Recognition of a halobacterial universal stress protein by a minibinder

A helical leucine near the end of the target chain was met by the binder in two ways, through nonpolar contact with its side chain and hydrogen bonding to its backbone. It belonged to a nucleotide-binding universal stress protein of the UspA family from Halobacteria, and its partner was a minibinder of 94 residues. Every structure and every verdict on binding came from computation, not measurement.

Target sequence: MVIVAAVDDTTDVDSVSEGRTLAGAFNEELHVVHVRDREEVEAASGGTETVLEGAESDAADIASEVTDDFVPVGRIGDPAQELVSYTNSIDARYLVVGGRKQTPIGKALFGSVTQSVLLSTEIPVVTVPAE

Starting binder sequence: NNNSSSVSDYEISEGELGGRKVVIFSFTRNGKSMSLLIAKTKDPNRYIFSIMKKGRIIFEEEITKEQLVNALMDLAGLSREEAEKRAEEILSRL

Co-folded model of the target and the binder:
Amino acid sequence: MVIVAAVDDTTDVDSVSEGRTLAGAFNEELHVVHVRDREEVEAASGGTETVLEGAESDAADIASEVTDDFVPVGRIGDPAQELVSYTNSIDARYLVVGGRKQTPIGKALFGSVTQSVLLSTEIPVVTVPAE
Amino acid sequence: NNNSSSVSDYEISEGELGGRKVVIFSFTRNGKSMSLLIAKTKDPNRYIFSIMKKGRIIFEEEITKEQLVNALMDLAGLSREEAEKRAEEILSRL
Repeated sequence: MVIVAAVDDTTDVDSVSEGRTLAGAFNEELHVVHVRDREEVEAASGGTETVLEGAESDAADIASEVTDDFVPVGRIGDPAQELVSYTNSIDARYLVVGGRKQTPIGKALFGSVTQSVLLSTEIPVVTVPAE
Repeated sequence: NNNSSSVSDYEISEGELGGRKVVIFSFTRNGKSMSLLIAKTKDPNRYIFSIMKKGRIIFEEEITKEQLVNALMDLAGLSREEAEKRAEEILSRL
């Protein structure tokens, strides 16, 4: 089994840190996943492959601020759908998601991605509080 | 008005998890069953909130009453009015 940490930007280094701790505790790999929007493929001159390589590079850049011991993964699509699909495909033990991002309406318990993940996944989800 | 499968297609019960009393809000959405488990903390304004699917805890966190109302709306699909009433019922049974 593996630990999966989802990252969007450099504010998600704490998700990588938590994922690394869990991966160490279970003696498992850490996979760090970044999902780019499908609209980026339409804007990219290199198409799908360029966007996938960019997503993987983004994941690597964020994770490398915390650890050298990870597998970077790039995906394209809806973040929640791609995270649930990936965690199922690799038999993940935990999915770690970043802290709650405030929506314009405020007061949500979860960000929209985390809510969609919780409705769709059957594996444990760990959230990292944002402070 | 569907008497058994609409907004009222949920069940509130009481149980125990790890020696702690819990109130359990069980429902079905998109053909899948979920249970929300609520327990007291030492802080009267915060509660332990767990999501259970197929007997497995997939999420746990401390939340406020307002966050419980939002969770009932967002996860179970209740209107705000119904979610507020159900949150009060859940917390009163703790």

That leucine, Leu118, lay against Ile51 and Phe59, on the binder's fourth and fifth strands. The fifth strand also paired with a target strand through backbone hydrogen bonding between binder Ile58 and target Val125, while the binder's first helix met the target loop carrying Lys107 and Leu109. Each candidate was made from the best design up to that point, called the parent, and was compared with it.

The first candidate was Q67M+L75P, and its predicted binding was far weaker than the parent's. In the parent's first helix, Gln67 had rested against target Leu109 and Leu75 against target Leu119, but the candidate could not be placed reliably on the target. Proline lacks the amide hydrogen that a helix uses and offers less nonpolar surface than leucine. That made it the likelier cause, although the two substitutions were not separated.

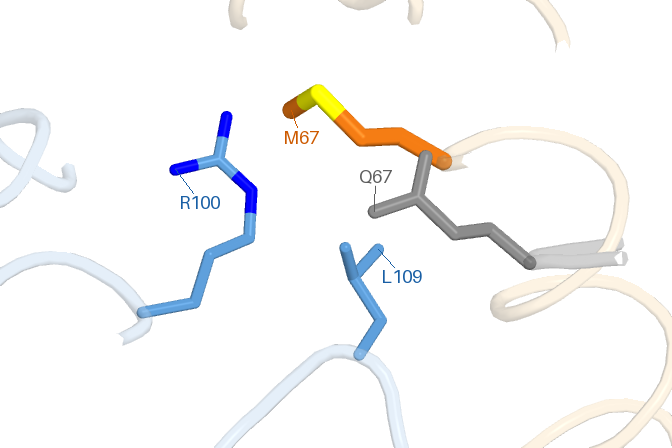
Q67M is shown with target Arg100 and Leu109, the old side chain in gray, the new one in orange and the target residues in blue. Here and below, any dashes link polar atoms that lie close in one sampled model; the text goes by what most predictions agree on, which may be fewer bonds.

As a variant of the parent, E61M was predicted to be a stronger binder. Glu61, on the binder's fifth strand, had formed a salt bridge with target Arg100 and a hydrogen bond to target Thr127. Methionine gave these up and settled against target Phe110. A flexible nonpolar chain beside an aromatic ring may have been worth more than polar pairings, which must repay the cost of shedding water. The substitution was carried forward.

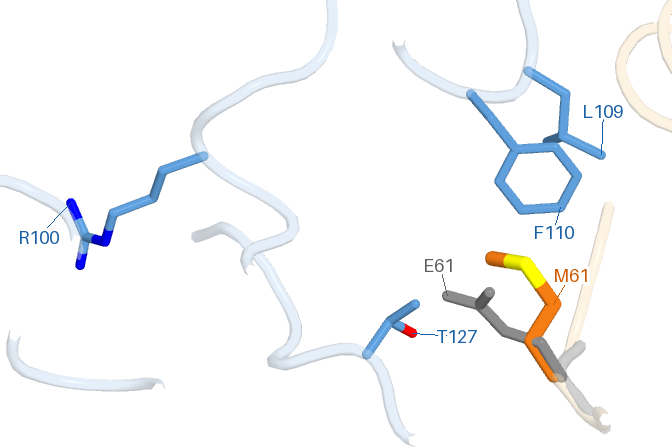
E61M is shown with target Arg100, Leu109, Phe110 and Thr127.

When F59Y was assessed, the binder outperformed the parent in the model. Its Phe59 had lain among target Phe110, Leu118, Val125 and Thr127. Tyrosine preserved those contacts and added a hydrogen bond to Thr127, the former partner of binder Glu61. The gain probably came from a hydroxyl finding a polar partner at the rim of a nonpolar patch while the ring stayed in place. This candidate became the parent.

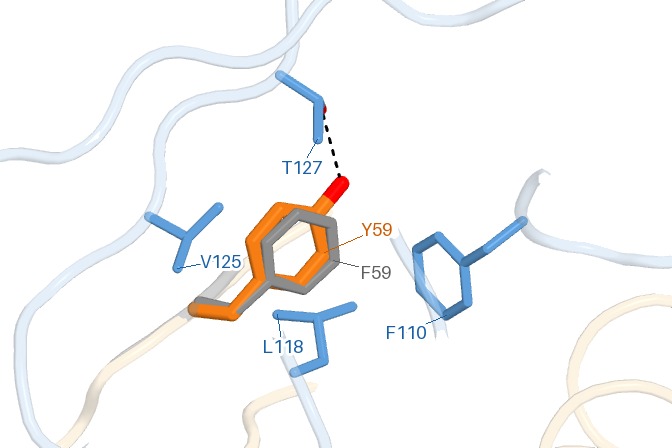
F59Y is shown with target Phe110, Leu118, Val125 and Thr127.

The model suggested that I51A left affinity far lower than before. Binder Ile51 had reached from the fourth strand to target Leu118, and with alanine no dependable complex emerged. A methyl group was presumably too short to cover the leucine, and alanine also favors a strand less than isoleucine does. Isoleucine stayed.

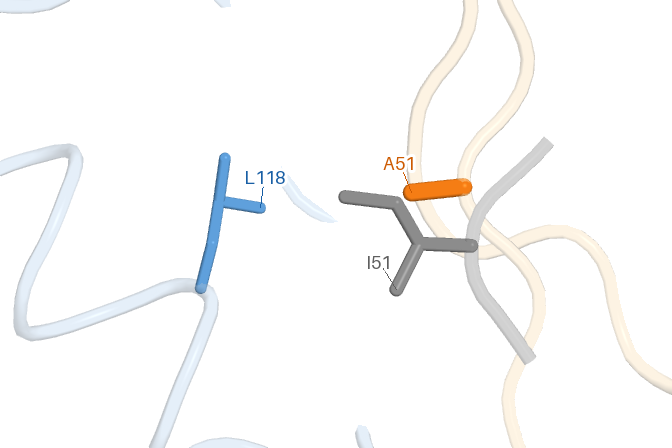
I51A is shown with target Leu118.

Next came D74S, whose computed binding was weaker than the parent's. Asp74, in the binder's first helix, had hydrogen bonded through its own backbone to target Gln115, and serine did the same. The contacts therefore did not explain the loss, and aspartate was retained.

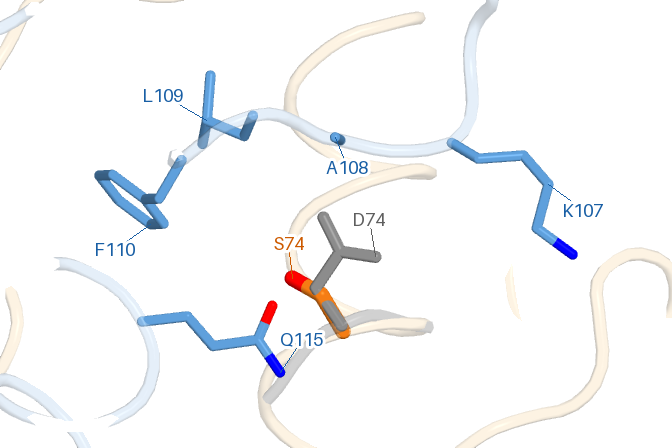
D74S is shown with target Lys107, Ala108, Leu109, Phe110 and Gln115.

The R56F+I57K variant was expected to be a much weaker binder than the parent. On the binder's fifth strand, Arg56 had leaned on target Pro124, whereas phenylalanine found no lasting contact with the target. Binder position 57 only grazed the same proline, whether it held isoleucine or lysine. Losing the arginine contact was the visible change, but the lysine may also have unsettled the strand. Neither substitution was kept.

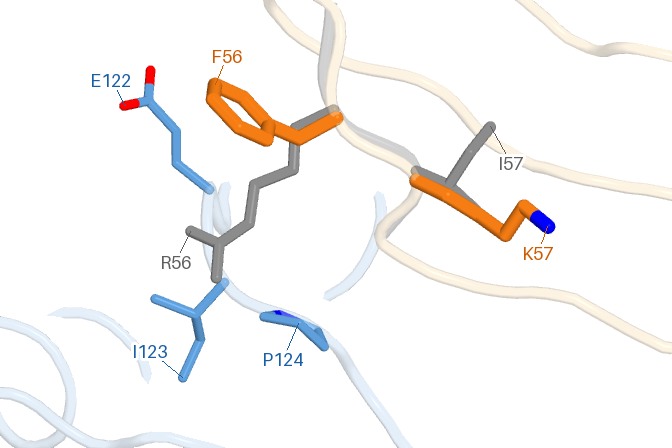
R56F+I57K is shown with target Glu122, Ile123 and Pro124.

On assessment, K53V+L75G fell far short of the parent in predicted binding. Lys53, on the binder's fourth strand, had donated hydrogen bonds to the backbone of target Leu118, Leu119 and Thr121, where a helix ends, and binder Leu75 had covered Leu119. The candidate had no trustworthy position on the target. Valine cannot bond to the free carbonyls at a helix end, and glycine both removes a nonpolar side chain and loosens a helix, so either could have been responsible. The parent stood.

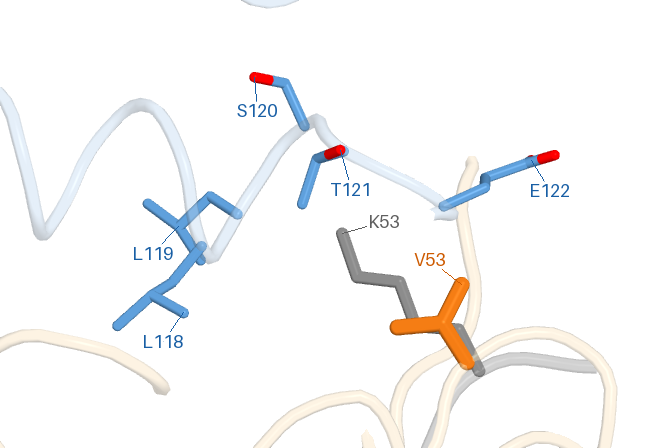
K53V, laid onto the parent's pose, is shown with target Leu118, Leu119, Ser120, Thr121 and Glu122.

According to the model, Y59L+L75K left affinity much lower than before. The parent had set Tyr59 against the target patch around Phe110 and Leu75 against target Leu119, but the candidate's binding geometry was uncertain. Leucine lacks the flat ring and hydroxyl of tyrosine, and lysine would bring a charge to a nonpolar contact. Both were plausible liabilities, and both were discarded.

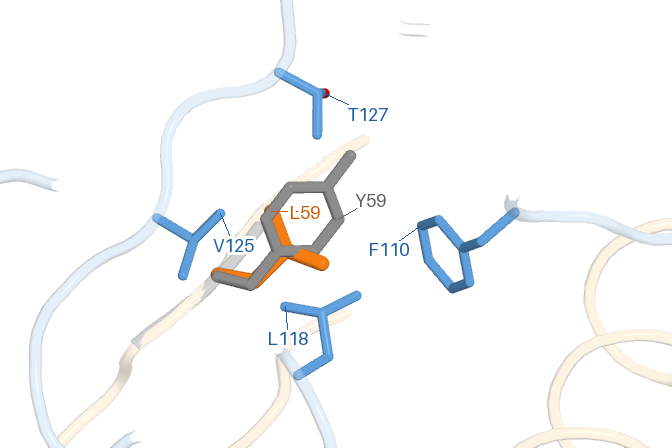
Y59L, laid onto the parent's pose, is shown with target Phe110, Leu118, Val125 and Thr127.

For A71V+M73V, the predicted binding was stronger than that of the parent. Both positions lay in the binder's first helix. Ala71 had brushed target Leu109, and valine extended this light contact to target Phe110, while position 73 had no persistent contact with the target before or after. A slightly fuller fit against the loop may have helped, as may a change within the binder itself, but neither substitution could be credited alone. They were carried forward together.

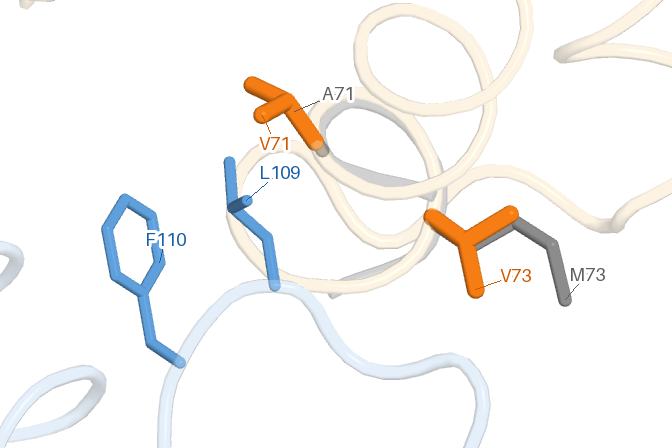
A71V+M73V is shown with target Leu109 and Phe110.

As a variant of this new parent, Y59L+D74N was modelled as a far weaker binder. Binder Tyr59 had supplied its ring contacts and its bond to target Thr127, and the backbone of binder Asp74 had bonded to target Gln115. No reliable arrangement was found for the candidate. A second large loss involving Y59L pointed toward a need for the ring, yet replacing Asp74 had already proved costly by itself, so asparagine may have contributed. The pair was dropped.

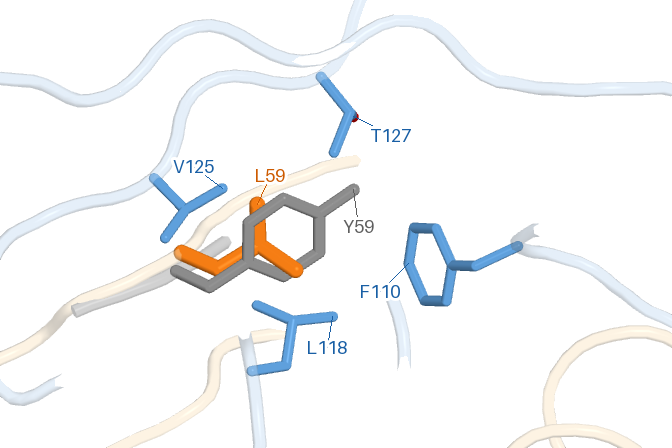
Y59L is shown with target Phe110, Leu118, Val125 and Thr127.

With K53G assessed, the binder greatly underperformed the parent in the prediction. The hydrogen bonds from binder Lys53 to the backbone of target Leu118, Leu119 and Thr121 disappeared, and glycine made no sustained contact in their place. This single substitution supported the inference that an ammonium group capping the end of the target helix was an anchor, though glycine may also have made the strand more flexible. Lysine remained.

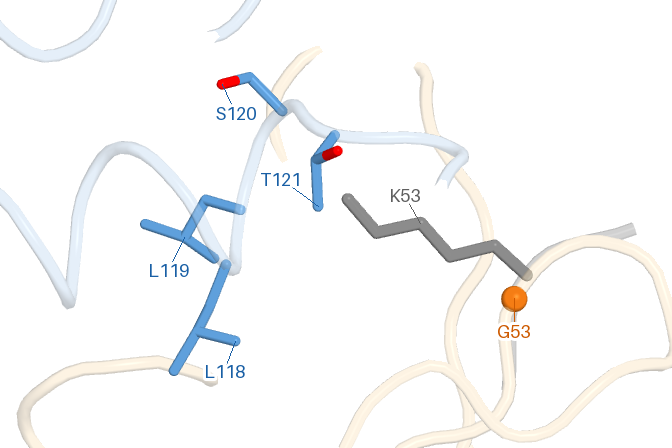
K53G is shown with target Leu118, Leu119, Ser120 and Thr121.

The calculation suggested that R56W left affinity far below the parent's. Binder Arg56 had lain along target Pro124, and with tryptophan the complex was no longer well defined. Aromatic rings often stack favorably on proline, but neither candidate with a ring at this position had benefited. Arginine's flexibility, or its positive charge near target Glu122, may have suited the site better, and it was retained.

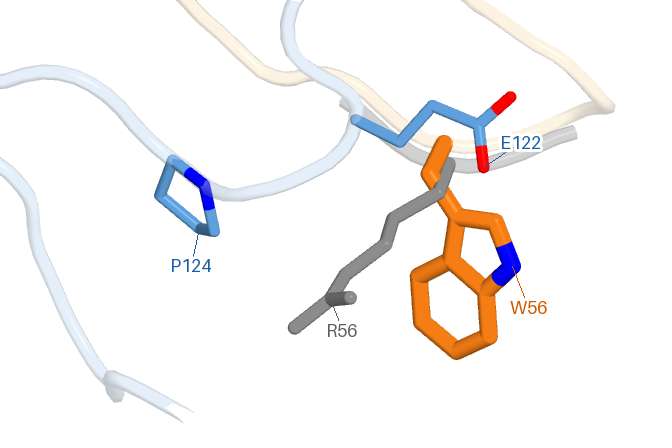
R56W is shown with target Glu122 and Pro124.

The candidate G18E+I51L had stronger computed binding than the parent. Position 18, in a binder loop, made no regular contact with the target as either glycine or glutamate. Binder Leu51 met target Leu118, just as isoleucine had. Moving the side-chain branch one carbon outward may have improved that fit, but the contacts did not show why the pair helped, and an indirect effect of the glutamate remained possible. Both substitutions passed into the parent.

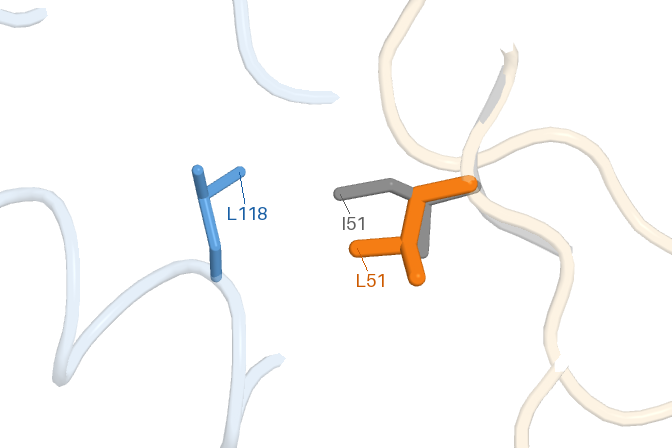
I51L is shown with target Leu118.

Relative to that parent, L51K was predicted to be a much weaker binder. Binder Leu51 had been seated against target Leu118, and the lysine variant gave no credible docking arrangement. Lysine has ample length, so the likely difficulty was burying its charge against a hydrocarbon surface. Leucine was kept.

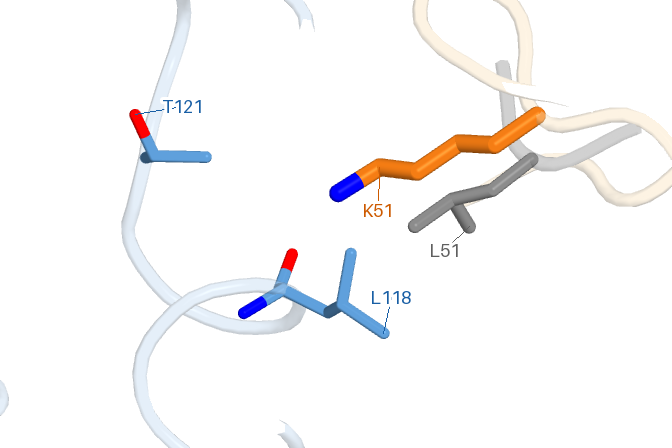
L51K, laid onto the parent's pose, is shown with target Leu118 and Thr121.

Assessment of D74L put its modelled binding far behind the parent's. In this parent, Asp74 hydrogen bonded to the backbone of target Leu109, in addition to the bond from its own backbone to target Gln115. The leucine variant could not be positioned with confidence. Its side chain cannot accept a hydrogen bond, and together with the serine result this suggested that the carboxylate helped to hold the target loop. Aspartate stayed.

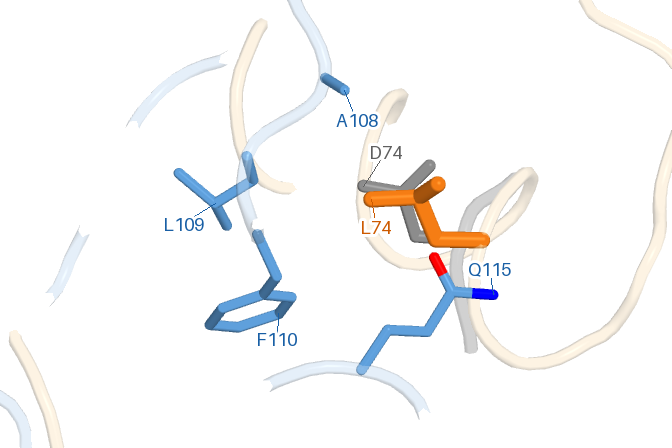
D74L, laid onto the parent's pose, is shown with target Ala108, Leu109, Phe110 and Gln115.

The model indicated that L51M+L75E left affinity far lower than before. Binder Leu51 had touched target Leu118, and binder Leu75 by now lay against target Phe110, Leu118 and Leu119. The candidate yielded no convincing complex. A carboxylate in that nonpolar cluster seemed more disruptive than exchanging leucine for methionine, although the effects were not tested apart. Neither substitution was adopted.

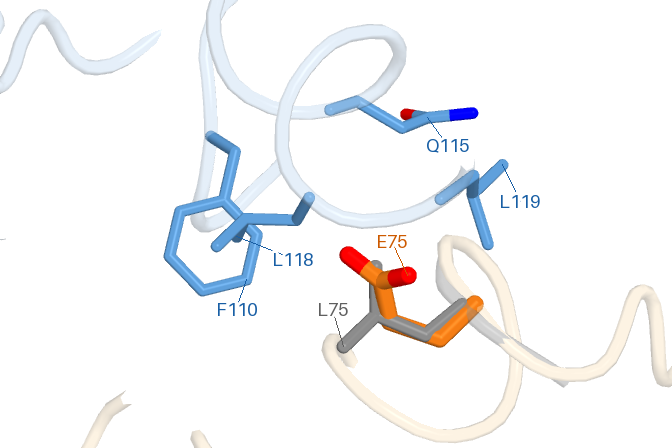
L75E, laid onto the parent's pose, is shown with target Phe110, Gln115, Leu118 and Leu119.

The best design overall was thus G18E+I51L+F59Y+E61M+A71V+M73V. Its predicted binding was far stronger than that of the starting design, and its interface was modelled with confidence.

Final binder sequence: NNNSSSVSDYEISEGELEGRKVVIFSFTRNGKSMSLLIAKTKDPNRYIFSLMKKGRIIYEMEITKEQLVNVLVDLAGLSREEAEKRAEEILSRL

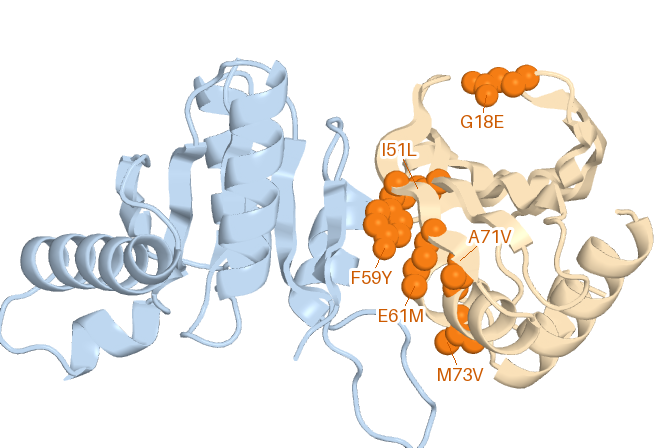
The whole final complex is shown with the target in pale blue, the binder in pale orange and the side chains that differ from the start as orange spheres.

The predictions favored a binder that covered the target's Leu109, Phe110, Leu118 and Leu119 with nonpolar side chains. At binder position 51 this meant a large branched aliphatic residue, leucine in the best design. At 59 it meant tyrosine, whose hydroxyl also reached target Thr127. At 61 it meant methionine, which lay first against target Phe110 and finally against Leu109, and which was preferred to a salt-bridged glutamate. Leucine appeared to suit position 75, though it was only ever replaced alongside another residue. The binder's Val71, Val73 and Glu18 arrived in favorable pairs, and their individual worth was unresolved.

Around this nonpolar center, the predictions favored polar groups directed at the target's backbone: binder Lys53 at the end of the target helix, binder Asp74 at the loop, and the strand pairing of binder Ile58 with target Val125, which was present at both start and finish but never probed. They also favored keeping binder Arg56 beside target Pro124. The choices to avoid in the binder were a very small or charged residue at 51, loss of the lysine at 53, a bulky aromatic ring at 56 and replacement of the aspartate at 74. On the less direct evidence of paired substitutions, the same applied to leucine at 59 and to proline, glycine or a charge at 75.